Target, a bacterial inorganic diphosphatase: MNSALFSLPAWHQPSGHLHVVIETPKGSRNKFAYDPETQLFKLKGTLPEGSSFPYDFGFVPSTLGPDGDPLDVLVLMDAPAFAGCLLEARLIGAIEAEQTENGHTERNDRLLAVSASSRQHQHLHDTTDLPAQLLQEIEHFFRSYNEAAGRQFVPVRRVGAKRARTLVEHAQQAFRKAAP

Starting minibinder, 64 residues: MDSAVELYRILRLAKRIMRSPPPPNPADIEKFERLKEEFKRKYGDGAEEALEKYIAKIARRRRQ

This is the structural model for those sequences.
Amino acid sequence: MNSALFSLPAWHQPSGHLHVVIETPKGSRNKFAYDPETQLFKLKGTLPEGSSFPYDFGFVPSTLGPDGDPLDVLVLMDAPAFAGCLLEARLIGAIEAEQTENGHTERNDRLLAVSASSRQHQHLHDTTDLPAQLLQEIEHFFRSYNEAAGRQFVPVRRVGAKRARTLVEHAQQAFRKAAP
Amino acid sequence: MDSAVELYRILRLAKRIMRSPPPPNPADIEKFERLKEEFKRKYGDGAEEALEKYIAKIARRRRQ
Repeated sequence: MNSALFSLPAWHQPSGHLHVVIETPKGSRNKFAYDPETQLFKLKGTLPEGSSFPYDFGFVPSTLGPDGDPLDVLVLMDAPAFAGCLLEARLIGAIEAEQTENGHTERNDRLLAVSASSRQHQHLHDTTDLPAQLLQEIEHFFRSYNEAAGRQFVPVRRVGAKRARTLVEHAQQAFRKAAP
Repeated sequence: MDSAVELYRILRLAKRIMRSPPPPNPADIEKFERLKEEFKRKYGDGAEEALEKYIAKIARRRRQ
């Protein structure tokens, strides 16, 4: 059952929505992530007092990003999910970014999506629909989060749904080439 | 075990080795080589070659 998480389709075929497996729910000080070695959701760390994840954070199954992990996604939801929750989301864009650690820089993009079940966020279809302040707050969270871990996070650009879909499609291709 | 799980196990171990201070943990190296050999045996030379190309790509970015 848990081993299928990585092999689930990236898209829900009937709706065309993105599949997301939630790892860390909104409001959590604890970062949880799926561990392929144990095949469990593992506590990876705890944020400093006063800091918490601003939105549900998870990954897109059947994708392989440039850092060797599946693509990461923040999901706008009316209420938090839980680690291991599979949901359908409308992909609305991404924050393209770079992360530097020990002099090495790599792409570290964050997809943005809205839960297909949201009552509060039905009107959001593209990052241009989001308040600039909300996007700034998300970028600030990842900057602070990475700084506490000894890494520098640099947002490069905010992109809409069309570019974000291309990012997913490229990562799906990379996954298909690497996974037998 | 799912081939995707096996792939991510190998990739995450490769990243841990690359991010560790020298010298690398010998147990991690031994495990990494064992997992790659098992991957090759189970999925063939083509799958191992694709894996090695991806690992090399990650390693090049780390060195820069």

The binder has three helices, and the first supplies much of the interface. It lies across a nonpolar patch formed by target F6, P36, P70 and F175, beside the acidic target residues E37 and D69. The third helix reaches the target's loops around L64 and H104, and all three meet its C-terminal tail. Every structure and outcome here is a computational prediction, not an assay result. Each design modifies the best one so far, called the baseline, and changes always refer to binder residues.

The first change is Q64->S, at the binder's C-terminus, where the backbone hydrogen-bonds to target H104. The predicted hold on the target is neither tighter nor looser, and the baseline stays. Serine only grazes target G103, which suggests that the terminal hydrogen bond contributes little.

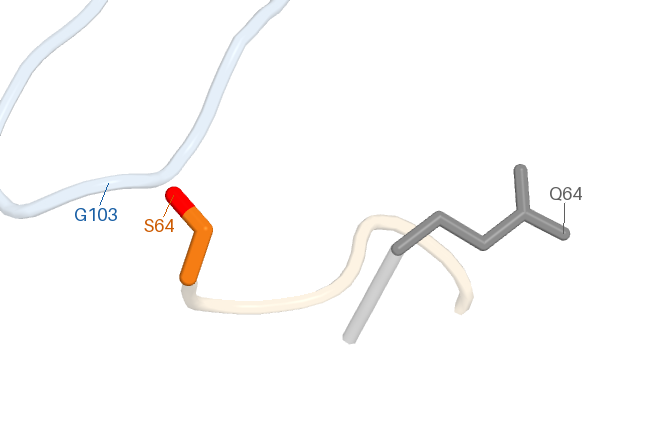
Q64->S near target G103, with the old binder laid onto the new pose; in close-ups the old side chain is gray, the new one orange and target residues blue. These views use one predicted model apiece and draw its polar contacts as dashes; a bond that most other predictions lack is treated as absent in the text.

Y8->F removes a hydroxyl in helix 1. The tyrosine rests against target F6, P36, P70 and F175 and hydrogen-bonds to the backbone of target T63. Predicted binding improves, and this becomes the baseline. Phenylalanine gives up the hydrogen bond, keeps the packing and adds target L64 and D69. A plain ring probably settles better into this largely nonpolar pocket, where a hydroxyl may not repay the cost of leaving water.

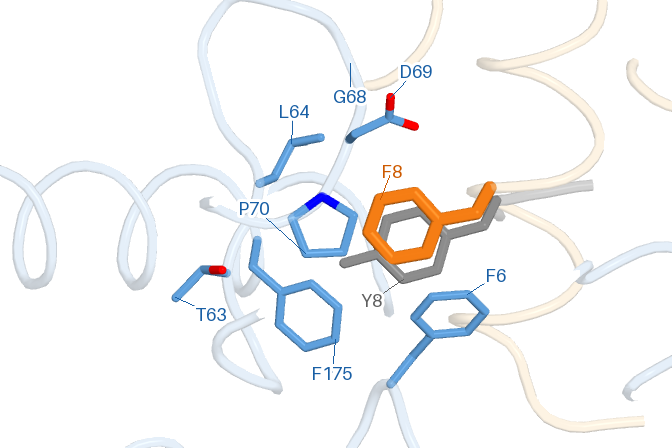
Y8->F among target F6, T63, L64, P70 and F175.

A4->F enlarges a helix 1 residue that touches target F175. It appears to impair predicted binding severely and is dropped. The ring reaches target S7 and A179 as well as F175, but binder L7 loses target A179 and binder L11 loses target G68. The bulk may lever the helix out of its seat.

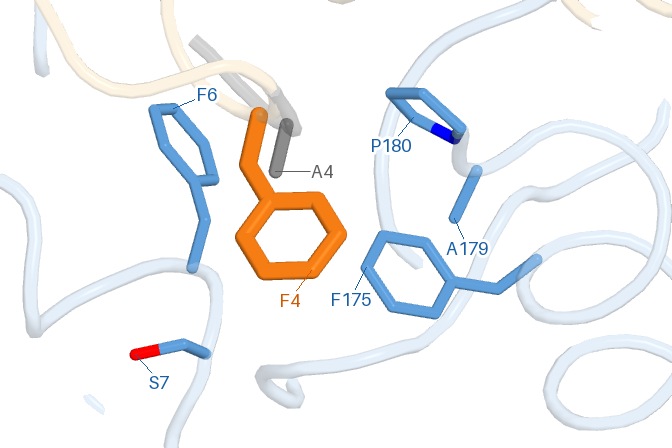
A4->F with target F6, S7, F175, A179 and P180.

In L11->I + F39->H, the helix 1 leucine lies against target L64 and G68, and the helix 2 phenylalanine against target P180. The modelled hold is looser, so neither change is kept. Isoleucine has the same partners as leucine, while histidine trades the proline contact for a hydrogen bond to the backbone of target A178. Either the lost packing or isoleucine's branching near the backbone could be responsible.

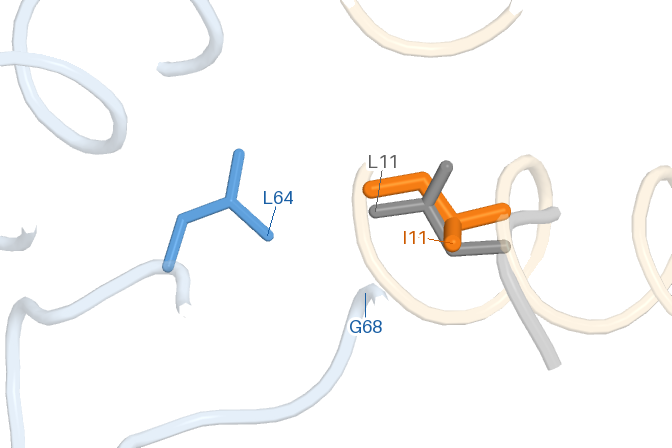
L11->I beside target L64 and G68.

F8->M + R19->Q replaces the pocket ring and a helix 1 arginine that touches target E101 and N102 and forms a salt bridge with target E106. Computed binding worsens sharply, and the baseline stands. Methionine stays in the pocket but misses target P36 and D69, and glutamine finds no lasting partner. A flexible chain may fill the pocket less well than a ring, though the lost charge could matter too.

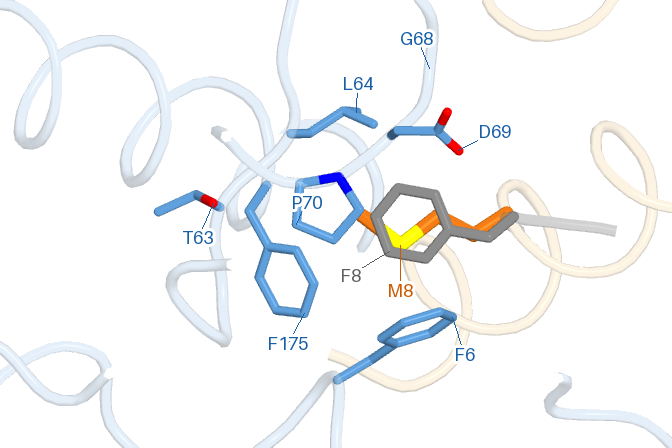
F8->M among target F6, L64, D69, P70 and F175.

L11->Y + Y43->R alters the leucine next to target L64 and G68 and a helix 2 tyrosine resting on target P180. The pair appears to weaken modelled binding greatly and is discarded. Y11 keeps the leucine's partners, but R43 makes no stable contact, and binder F39 and A47 also come away from target P180. Losing this grip on the tail is a plausible cause, as is crowding at position 11.

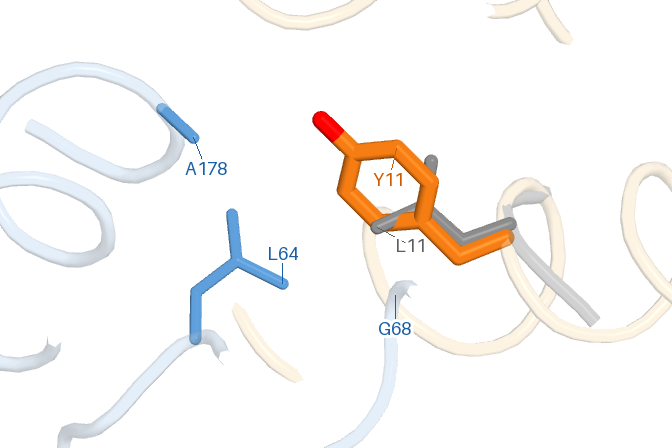
L11->Y with target L64, G68 and A178.

F8->Y + R9->K returns the hydroxyl to the pocket ring and replaces its neighbor, an arginine that lies on target P36 and pairs with target E37. The expected hold is looser, and the baseline is unchanged. Tyrosine regains the bond to target T63 but loses P36 and D69, while lysine keeps the packing without the salt bridge. The earlier comparison at position 8 suggests that tyrosine carries a cost, leaving lysine's share unclear.

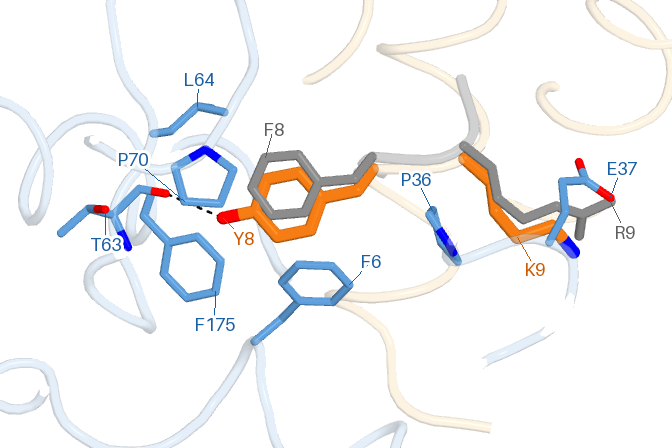
F8->Y + R9->K with target F6, P36, E37, T63 and F175.

V5->D + G46->E adds acids at a helix 1 valine touching target F6, P36 and Q39 and at a helix 3 glycine with no persistent contact. Predicted binding improves, and both changes join the baseline. Aspartate stays on target P36 and hydrogen-bonds to Q39, while glutamate just brushes target K177. Binder S3 and A50 gain contacts with the target's tail. The new hydrogen bonds may help, as may a steadier helix without glycine, but the two changes cannot be separated.

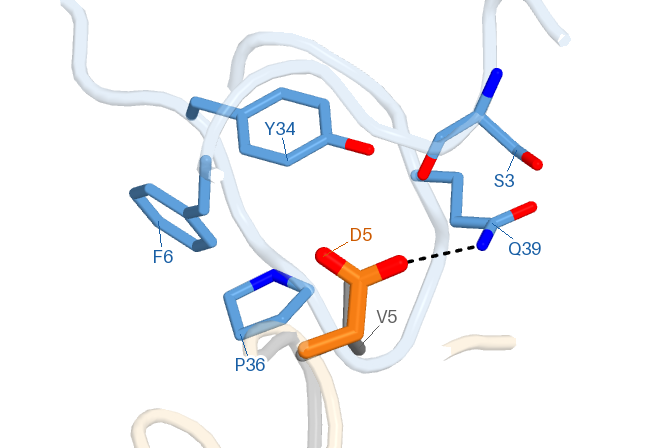
V5->D with target S3, F6, Y34, P36 and Q39.

L7->D + F8->V changes the helix 1 leucine on target A178 and the ring seated among target F6, L64, P70 and F175. This appears to damage predicted binding badly and is not kept. The binder can no longer be placed reliably on the target. A charge at a nonpolar contact, together with an underfilled pocket, probably undoes the center of the interface.

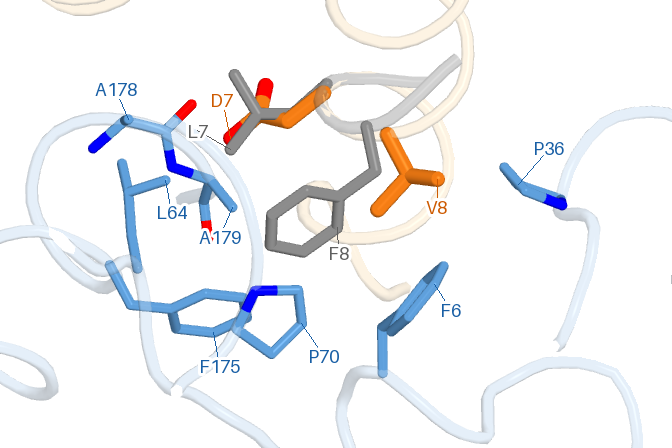
L7->D + F8->V laid onto the earlier design's pose, with target F6, L64, P70, F175 and A178.

A47->G removes a helix 3 methyl group that touches target P180. The computed hold is looser, so alanine stays. Glycine makes no lasting contact, and binder S3 lets go of target A179 and P180. The methyl likely helps seat the tail, and glycine may also soften the helix.

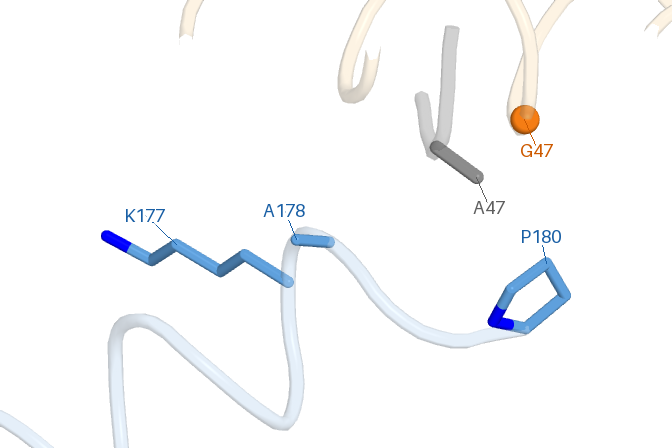
A47->G near target K177, A178 and P180.

M1->Q + K57->L involves two marginal contacts: the binder's first residue skims target P36, E37 and Q39, and the helix 3 lysine skims target P66 and E106. Modelled binding holds about level, and the baseline stays. Glutamine meets the target's own M1, and leucine only brushes target P66. Binder R9 loses its salt bridge to target E37, hinting that this pairing is dispensable.

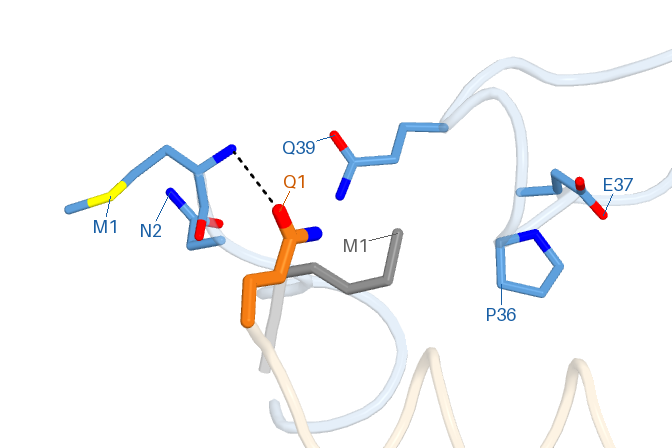
M1->Q with target M1, N2, P36, E37 and Q39.

D2->E + E46->D lengthens one acid and shortens another. Binder D2, just before helix 1, hydrogen-bonds to target S7, and E46 lightly touches target K177. The swap appears to impair computed binding and is dropped. E2 lies against target A4 without the old hydrogen bond, D46 has no steady partner, and binder S3 loses its bond to the backbone of target P180. Since charge is unchanged, side-chain reach or aspartate's poorer fit in a helix may be the cause.

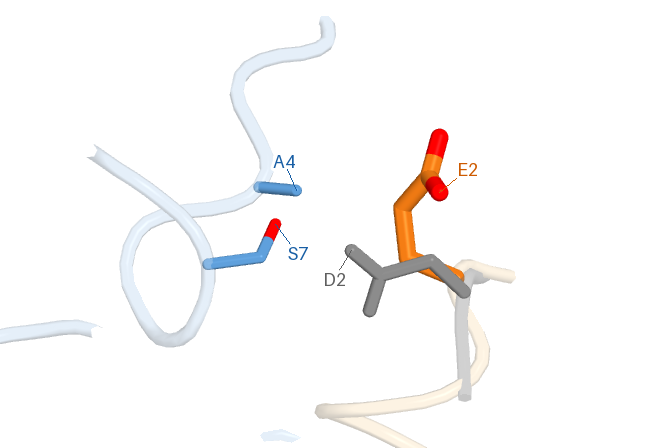
D2->E beside target A4 and S7.

R9->I + R62->Y replaces the arginine paired with target E37 and another, at the end of helix 3, that grazes target H104. The predicted hold is tighter, making this the baseline. Isoleucine lies against target P36 and E37, while tyrosine rests on target E101 and hydrogen-bonds to it. Nonpolar contact with the proline may make up for the salt bridge, and the tyrosine may anchor the helix end. Either or both could explain the gain.

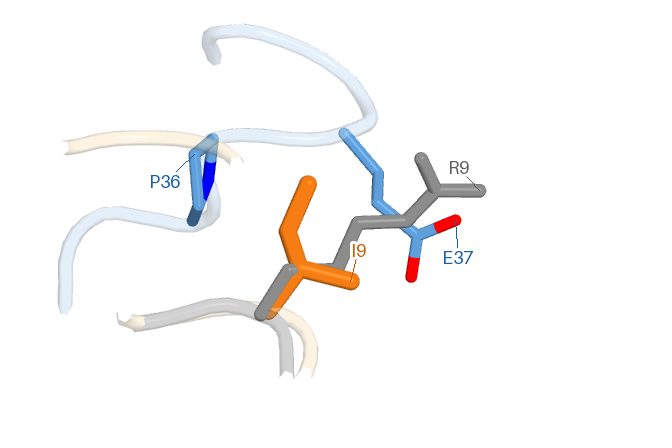
R9->I beside target P36 and E37.

Y62->N replaces that tyrosine on target E101 with a small amide. Expected binding holds roughly steady, and tyrosine remains in the baseline. Asparagine hydrogen-bonds to target G103 and T105 and touches H104. This loop seems to accept different polar partners, so an aromatic ring is probably not essential.

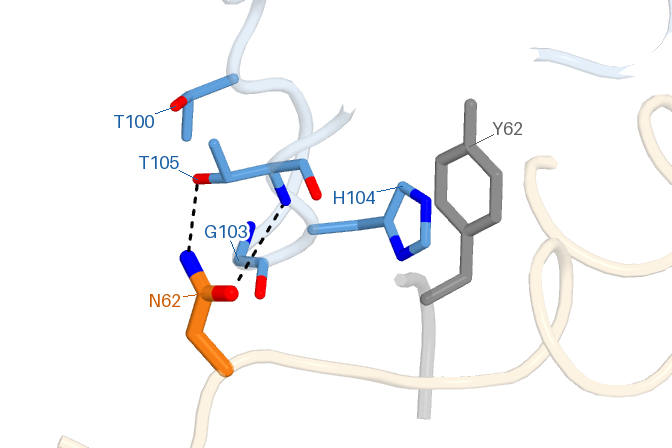
Y62->N with target T100, G103, H104 and T105, the old binder laid onto the new pose.

K15->I + A47->D changes the alanine on target P180 and a helix 1 lysine that pairs with target D69 and hydrogen-bonds to the backbone of target D67. Together they appear to impair predicted binding severely, and neither is kept. No dependable bound arrangement emerges. Isoleucine cannot reproduce the lysine's polar bonds, and aspartate would put a charge against proline, so both are plausible causes.

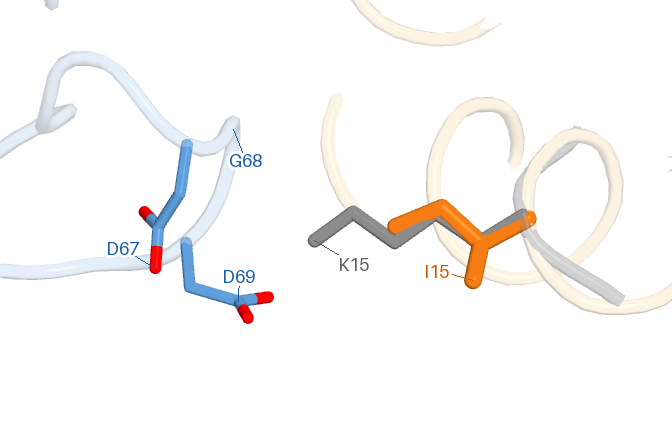
K15->I laid onto the earlier design's pose, with target D67, G68 and D69.

The best design overall carries V5->D + Y8->F + R9->I + G46->E + R62->Y. Its interface is modelled with confidence, and it is predicted to bind far better than the start.

Its sequence: MDSADELFIILRLAKRIMRSPPPPNPADIEKFERLKEEFKRKYGDEAEEALEKYIAKIARRYRQ

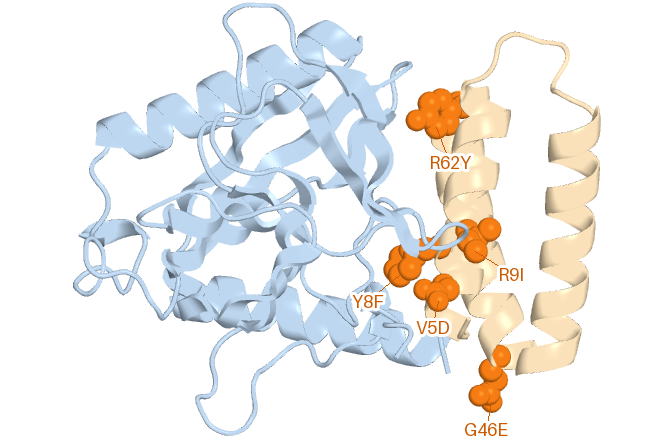
The final complex, with the target pale blue, the binder pale orange and side chains that differ from the start as orange spheres.

The predictions favor a binder whose first helix sets phenylalanine at position 8 among target F6, L64, P70 and F175, with a small residue at position 4. They also favor alanine over glycine at binder position 47, against target P180. Single changes support each of these preferences.

Evidence from paired changes is less certain. On the binder, it favors leucines at 7 and 11, lysine at 15 facing target D69, arginine at 19 near target E101 and E106, and the original aromatics at 39 and 43. It also supports aspartates at 2 and 5, isoleucine at 9 and glutamate at 46. Binder R12, paired with target D69, and Y54, against the target's L64 loop, belong to the interface but are untested. Positions 1, 57 and 64 tolerate the changes tried, and 62 takes tyrosine or asparagine about equally. The predictions argue against bulk at 4, a hydroxyl at 8 and glycine at 47, and more tentatively against losing the ring at 8, removing the positive charges at 15 and 19, or placing charges at 7, 43 or 47, where the binder meets nonpolar parts of the target's tail.